Scientist: The target is a DUF488 family protein: MDRVLRMKRVYDPPAGDDGHRVLVDRLWPRGLAKEAARVDEWPKEVTPSTELRKWYHEDPDGRRDEFTRRYLHELDGPDQQAGLARLWAALGRGPVTLLTSAKDVAHSHVPVLVSVLEGKPGSGGHGGRPHGGGPKS

The starting binder is an antibody Fv: VH: QVQLVQSGAEVKKPGSSVKVSCKASGGTFSDFFIIWVRQAPGQGLEWMGRILPIFGVTNYAQKFQGRVTITADKSTTTAYMELSSLRSEDTAVYYCARQNLRSIFNGQDDWGQGTLVTVSS VL: DIQMTQSPSTLSASVGDRVTITCRASQSIYSYLAWYQQKPGKAPKLLIYKTSTLQSGVPSRFSGSGSGTEFTLTISSLQPDDFATYYCQQSSLRYSTFGQGTKLEIK

Backbone model:
């Protein structure tokens, strides 16, 4: 089954081929009305905690590896796992577009979430990182 | 609480199909995957595919793509695995197992009893 | 696709021995690794998930460790009930892969 997963800024206009539009930020985007955003789903449970997000933004370049590890650990919770399963099911029904207000999507949390949803945890990690970024019990 | 009860052993000829059932006895198809795994005599475990019955969404191991079909009937809480174009190499015990959506990386702690499928002329 | 390689294929040991079984992934699987025990004629039994978390009801002589690509299952003092075949498994949202198995035999 072909799974089409995209990342996009929430402020970019909706496109007809976006499919299921999923907001993956914890807070609603400033200055954007719900009708204009055309968000189909807002699974806050799969987003980084407020504390983790604030900590990361203090030094994104220096904290990227540790952020990834901590975010993957947060995703191990039961509600987060159920949210990931629902998004996985949505990908089986058609295209999914993940939306964020982050200016620099590539350095946001969204690529980590994409890696988990695509089921390729090692493809971006270059094998064998000691702390792996995997969930802790 | 939930038990997975599979259909009985089958003997099949090469080129035919087999459909194995897996009933979630004493429960529902609420929030879990049903996974299919097989084991040929004297061999290891081989993951075949899964279904999320609440949404009817499946995926299959590449080796079985095109020959396997996994379905579910929510009204009878029964999942099915159908394997077509059978060969002698498909002789195996076929297991179903479940995986909770709230612990999707935790492996499978509930397994059916297994169904022996023998493919011989 | 991710390949899971177990070693050794067969292990002979005596009651009371400490035994270690290794599982190697062809690429990082983070901590998403489970260990199973299987006896002849029976379905596999989950022992350990997420690398080191013991499933309920499993004796504490079983432990797991590792991360990334290298993982171990350890039985600290082998008991007669522990003679069986052991499998590791990686899981992702797309698919899962089992190792080839390690048969643990009485010496």
């Amino acid at each position: 089954m072909d799974r089409v997963l995209r990342m996009k800024r929430v402020y970019d206009p909706p496109a007809g081929d976006d499919g299921h539009r999923v907001l993956v930020d914890r807070l609603w985007p400033r200055g954007l009305a719900k009708e204009a955003a055309r968000v189909d789903e807002w699974p806050k449970e799969v987003t980084p905690s407020t504390e983790l997000r604030k900590w990361y933004h203090e030094d994104p370049d220096g904290r990227r590896d540790e952020f990834t590890r901590r975010y993957l650990h947060e995703l191990d919770g039961p509600d987060q796992q159920a949210g990931l399963a629902r998004l996985w099911a949505a990908l089986g029904r058609g295209p999914v577009t993940l939306l964020t207000s982050a200016k620099d999507v590539a350095h946001s949390h969204v690529p980590v979430l994409v890696s988990v949803l695509e089921g390729k945890p090692g493809s971006g990690g270059h094998g064998g990182r000691p702390h792996g970024g995997g969930p802790k019990s | 609480q939930v038990q997975l009860v599979q259909s009985g052993a089958e003997v099949k000829k090469p080129g035919s199909s087999v459909k194995v059932s897996c009933k979630a006895s004493g429960g529902t198809f609420s929030d879990f995957f049903i996974i299919w795994v097989r084991q040929a005599p004297g061999q290891g475990l081989e993951w075949m595919g899964r279904i999320l019955p609440i949404f009817g969404v499946t995926n299959y191991a590449q080796k079985f793509q095109g020959r396997v079909t996994i379905t579910a009937d929510k009204s009878t809480t029964t999942a099915y695995m159908e394997l077509s174009s059978l060969r002698s190499e498909d002789t195996a015990v076929y297991y179903c197992a479940r995986q909770n959506l709230r612990s999707i990386f935790n492996g499978q702690d509930d397994w059916g009893q297994g169904t022996l499928v023998t493919v011989s002329s | 696709d991710i390949q899971m390689t177990q070693s050794p294929s067969t292990l002979s040991a005596s009651v009371g021995d400490r035994v270690t079984i290794t599982c190697r992934a062809s690429q990082s699987i983070y901590s998403y690794l489970a260990w199973y025990q299987q006896k002849p004629g029976k379905a596999p039994k989950l022992l350990i998930y997420k690398t080191s978390t013991l499933q309920s009801g499993v004796p504490s002589r079983f432990s797991g460790s590792g991360s990334g690509t290298e993982f171990t299952l350890t039985i600290s003092s082998l008991q007669p009930d522990d003679f069986a075949t052991y499998y590791c498994q990686q899981s992702s949202l797309r698919y899962s892969t089992f190792g080839q198995g390690t048969k643990l035999e009485i010496k």

Where do they meet?

Colleague: On a largely helical surface. With each chain numbered sequentially, H: and L: mark the binder's heavy and light chains, and target residues have no prefix. Both chains surround Trp88, CDR-H3 follows Pro78 through Ala85, and the light chain also covers Val116 through Pro121. All structures and binding effects here are computed predictions, not experimental findings.

Scientist: H:Leu52 in CDR-H2 rests against Trp88, L:Ser31 grazes Pro135, and L:Thr53 has no lasting contact. Say we engineer in H:L52K, L:S31G and L:T53S. Gain, loss or no change?

Colleague: A large predicted loss, so the start remains the incumbent, our best design so far. No reliable pose emerges. Burying a charge beside Trp88 may be costly, but the three swaps can't be separated.

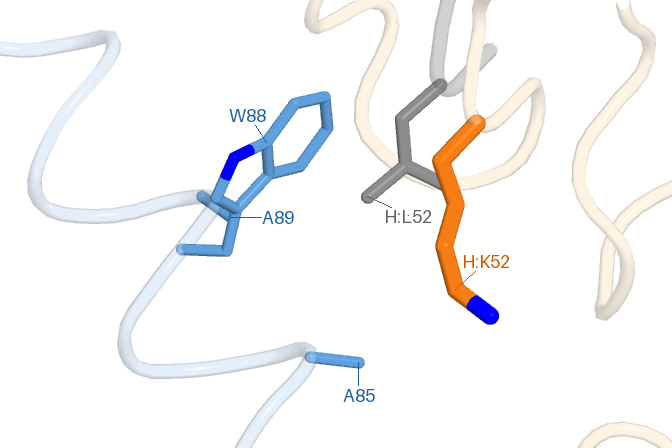
H:L52K beside Ala85, Trp88 and Ala89, with the old side chain gray, the new one orange and target residues blue. Throughout, dashed lines are the polar contacts of just the one model drawn; the text goes by what most predictions agree on, which may be fewer bonds.

Scientist: H:Ile104 in CDR-H3 touches Gln81 and hydrogen-bonds to it through its backbone. Is H:I104L worth synthesizing for tighter binding?

Colleague: No, it is predicted to bind worse, and its contacts are uncertain. Leucine is equally large and also nonpolar, so the position of the branch probably matters.

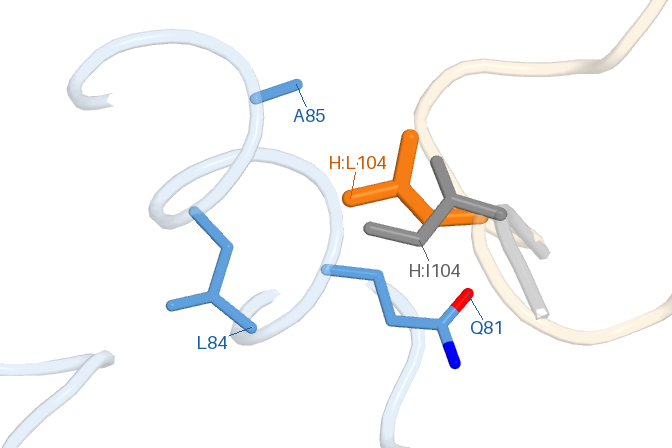
H:I104L with Gln81, Leu84 and Ala85.

Scientist: Take H:L52Y at Trp88, H:I104V at Gln81, and L:S92R, whose CDR-L3 serine meets Gly119. Weaker or stronger?

Colleague: Much weaker in the prediction, with no dependable placement. Tyrosine or arginine might crowd the interface, while valine might underfill it.

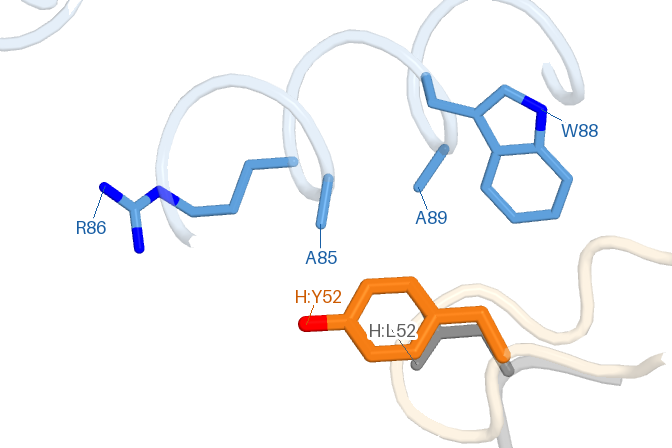
H:L52Y laid onto the incumbent's pose, near Ala85, Arg86, Trp88 and Ala89.

Scientist: H:Phe55 in CDR-H2 lies against Ala89. In CDR-L1, L:Ser28 skims Pro121 and Gly122, and L:Ser31 skims Pro135. Do H:F55G, L:S28L and L:S31T together cost us anything?

Colleague: Yes, much of the predicted binding, and the pose is unresolved. Removing the ring over Ala89 is a plausible cause, though that swap isn't isolated.

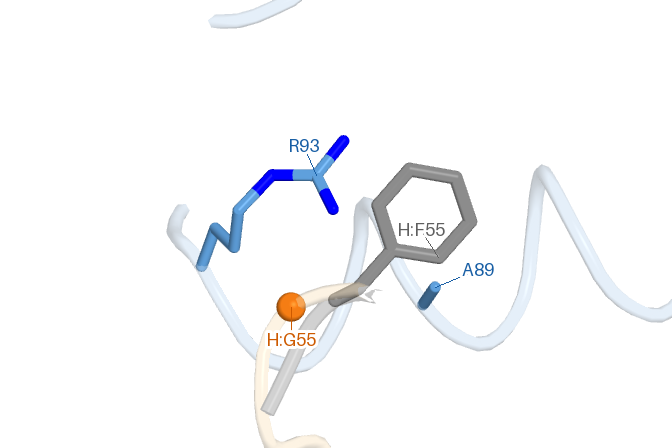
H:F55G overlaid on the incumbent's pose, with Ala89 and Arg93.

Scientist: H:Phe33 in CDR-H1 also contacts Trp88. Would H:F33Y be expected to bind less well than the incumbent?

Colleague: Yes, far weaker binding is predicted. Without a trustworthy pose, I can only infer that the added hydroxyl lacks room or a hydrogen-bond partner.

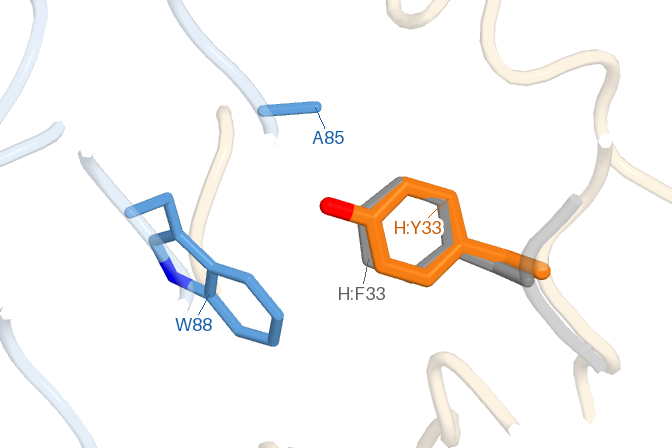
H:F33Y on the incumbent's pose, beside Ala85 and Trp88.

Scientist: H:Phe105 in CDR-H3 leans on Gln81. What's the verdict on H:F105T?

Colleague: Strongly unfavorable for modelled binding, with no clear geometry. Threonine is probably too small to cover the surface the ring does.

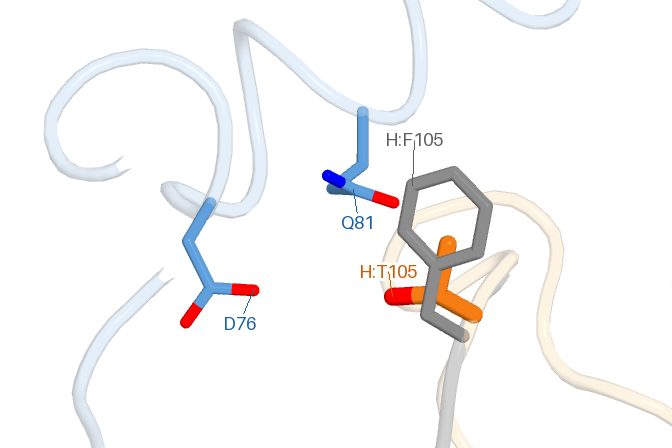
H:F105T on the incumbent's pose, with Asp76 and Gln81.

Scientist: Say we combine H:F33Y at Trp88, H:F105S at Gln81, and L:S28G near Pro121. Gain or loss?

Colleague: A large computed loss, and the contacts can't be assigned. H:F33Y alone could account for it, and the other swaps offer no rescue.

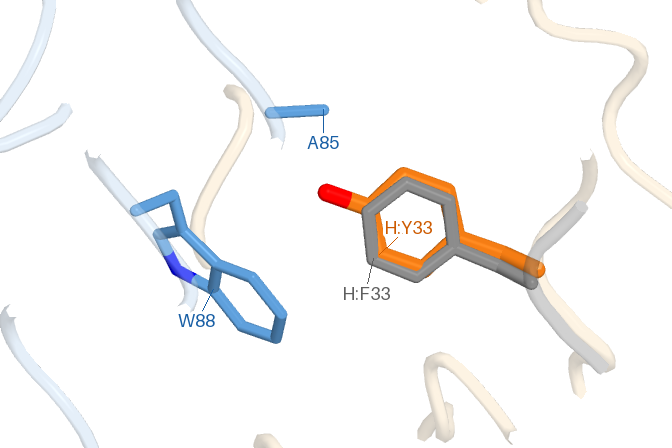
H:F33Y from this variant, superimposed on the incumbent's pose near Ala85 and Trp88.

Scientist: Back to H:Ile104, against Gln81. Is H:I104T worth making?

Colleague: No, expected binding is far worse, and the pose is uncertain. Threonine keeps isoleucine's branch point but is smaller and polar. Taken with leucine, this suggests that both shape and nonpolar bulk count.

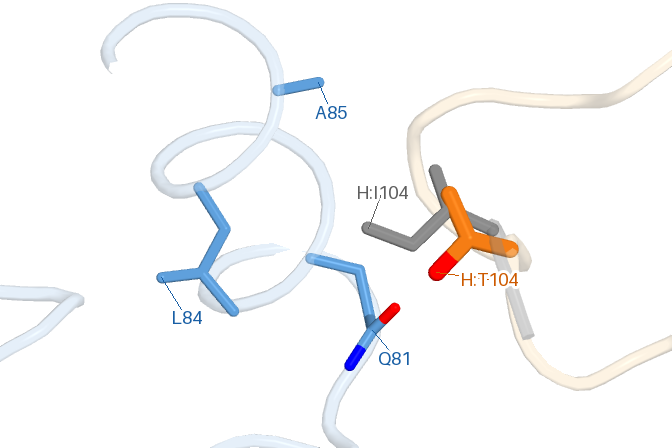
H:I104T on the incumbent's pose, among Gln81, Leu84 and Ala85.

Scientist: Weaker or stronger with H:F105Y, which adds a hydroxyl to the ring on Gln81?

Colleague: Much weaker, by prediction, without a settled arrangement. An aromatic ring is apparently not enough. Every replacement here brings a hydroxyl, so the spot may disfavor polar groups.

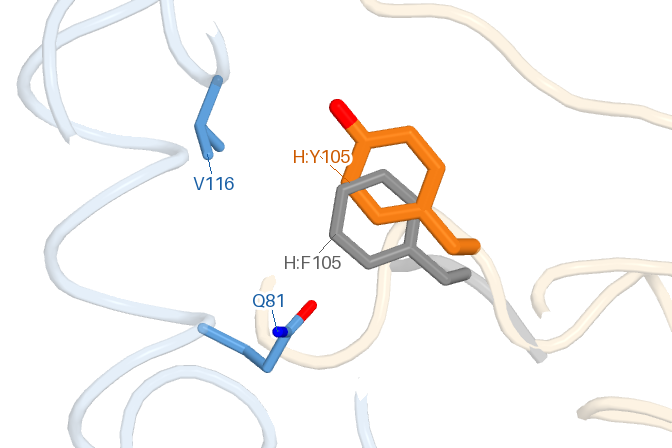
H:F105Y on the incumbent's pose, with Gln81 and Val116.

Scientist: H:Leu101 in CDR-H3 touches Ala85 and shares a backbone-to-backbone hydrogen bond with Ala82. Does H:L101V cost us anything?

Colleague: No, it gains predicted binding and becomes the incumbent. Valine keeps both contacts, and L:Tyr32 now meets Pro121. The shorter side chain may let the binder seat better against the helix, though the local contacts don't explain the gain.

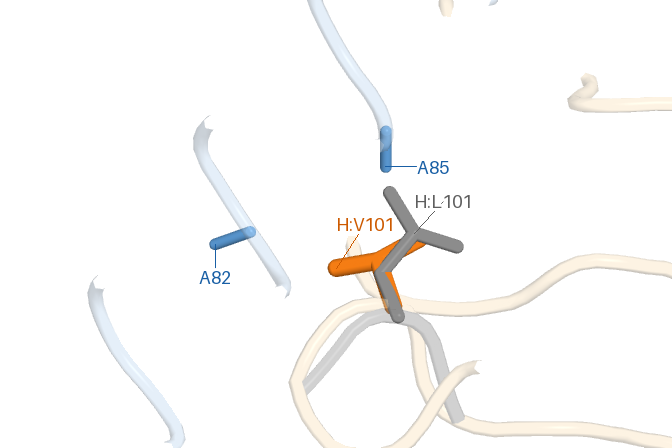
H:L101V beside Ala82 and Ala85.

Scientist: Nearby, H:Ser103 only brushes Gln81. Would the H:S103N variant be expected to bind less well than the incumbent?

Colleague: Yes, far weaker binding is predicted, with no credible pose. So faint a contact doesn't explain that, but asparagine might crowd or reshape the loop.

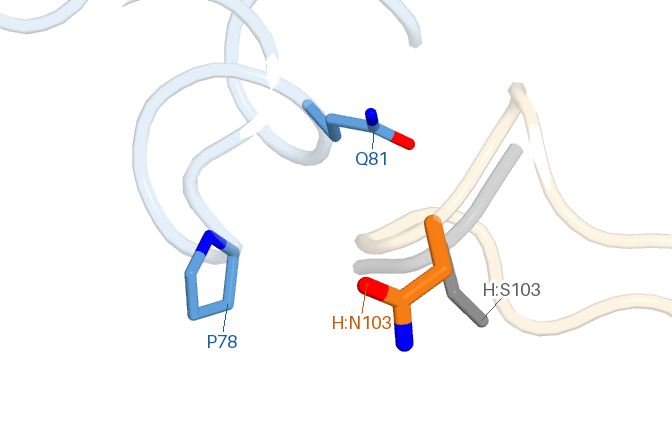
H:S103N on the incumbent's pose, near Pro78 and Gln81.

Scientist: In the incumbent, H:Val101 meets Ala82 and Ala85, H:Ile104 meets Gln81 and Leu84, and L:Tyr32 in CDR-L1 meets Pro121. What's the verdict on H:V101Y, H:I104Y and L:Y32W together?

Colleague: Unfavorable, with much weaker computed binding and unresolved contacts. All three swaps add bulk, so crowding seems likely, but none can be singled out.

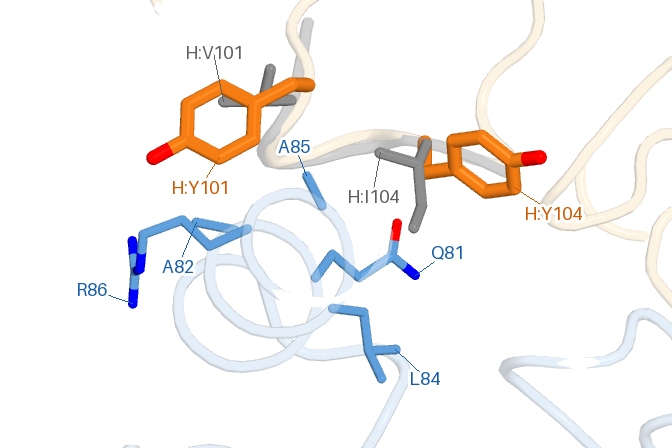
H:V101Y and H:I104Y on the incumbent's pose, with Gln81, Ala82, Leu84, Ala85 and Arg86.

Scientist: H:Phe55 currently lies against Arg86 and Ala89. Say we introduce H:F55Y. Gain, loss or no change?

Colleague: A large predicted gain, so it joins H:L101V in the incumbent. Tyrosine keeps the Ala89 contact, though not Arg86 in this model, and elsewhere L:Tyr30 gains a hydrogen bond to the His73 backbone. The hydroxyl may suit a spot flanked by arginines, but it shows no hydrogen bond to the target, leaving the size of the gain unexplained.

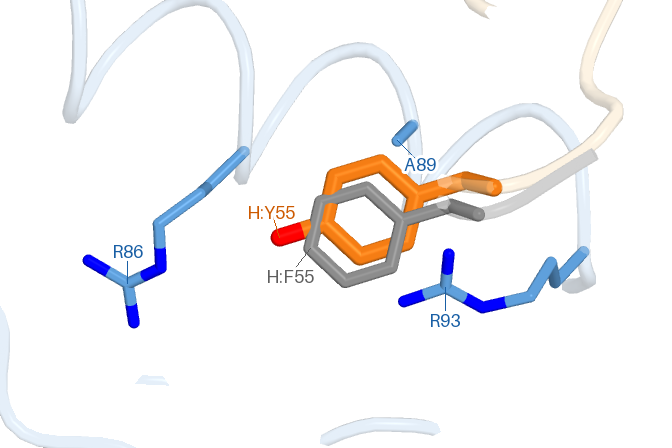
H:F55Y with Arg86, Ala89 and Arg93.

Scientist: H:Thr28 in CDR-H1 has no consistent contact, H:Thr58 in CDR-H2 hydrogen-bonds to Arg3 through its backbone, and H:Ser103 brushes Gln81. Is a variant with H:T28N, H:T58S and H:S103A worth synthesizing?

Colleague: Yes, likely: predicted binding improves, and all three carry forward. H:Asn28 still has no stable contact, H:Ser58 only grazes Arg3 and Trp88, and H:Ala103 still brushes Gln81. H:Ile104 gains contact with Ala85, while the hydrogen bonds to Arg3 and His73 disappear. Alanine might help CDR-H3 settle against the helix, but the credit belongs to the set.

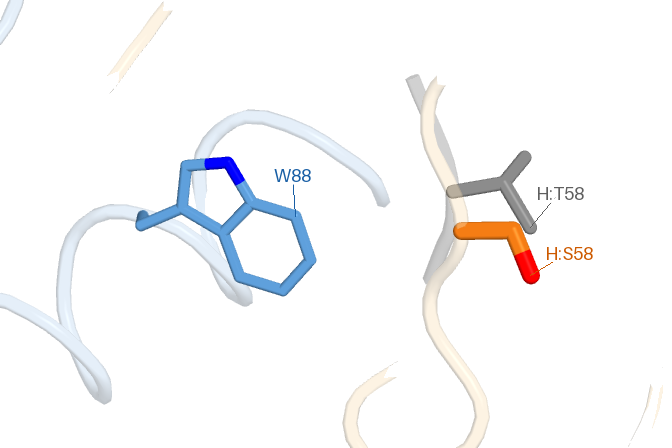
H:T58S beside Trp88.

Scientist: Which design is best overall?

Colleague: That one, carrying H:T28N, H:F55Y, H:T58S, H:L101V and H:S103A. Its interface is confidently modelled, and it is predicted to bind far better than the start. Its sequence is: VH: QVQLVQSGAEVKKPGSSVKVSCKASGGNFSDFFIIWVRQAPGQGLEWMGRILPIYGVSNYAQKFQGRVTITADKSTTTAYMELSSLRSEDTAVYYCARQNVRAIFNGQDDWGQGTLVTVSS VL: DIQMTQSPSTLSASVGDRVTITCRASQSIYSYLAWYQQKPGKAPKLLIYKTSTLQSGVPSRFSGSGSGTEFTLTISSLQPDDFATYYCQQSSLRYSTFGQGTKLEIK

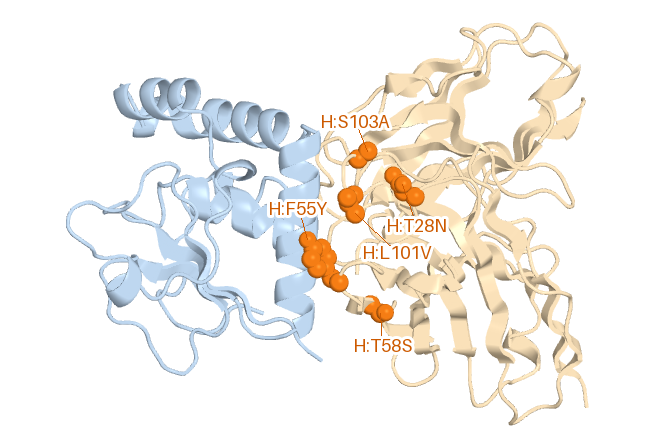
The whole final complex, with the target pale blue, the binder pale orange and side chains that differ from the start as orange spheres.

Scientist: So what does this target want from a binder?

Colleague: The predictions favor enclosing Trp88 with H:Phe33, H:Leu52, H:Val57 and L:Leu93, backed by H:Arg50 and H:Asn59, with H:Tyr55 over Ala89 and, in the final model, Arg86.

Along the same helix, they favor compact H:Val101, small H:Ala103, and nonpolar H:Ile104 and H:Phe105. Backbone hydrogen bonds tie that loop to Ala82 and Gln81, and H:Arg102 forms a salt bridge with Asp79, though no swap tests it. L:Tyr30 and L:Tyr32 cover Pro121, and the latter also hydrogen-bonds to Asp76.

They disfavor a hydroxyl on H:Phe33 or H:Phe105, threonine for H:Phe105, a reshaped or polar replacement for H:Ile104, and asparagine at H:103. Charge or bulk at H:52 and glycine at H:55 look risky too, though only from combined swaps. Phenylalanine and tyrosine are not interchangeable here: the same hydroxyl greatly helps predicted binding at H:55 and greatly harms it at H:33 and H:105.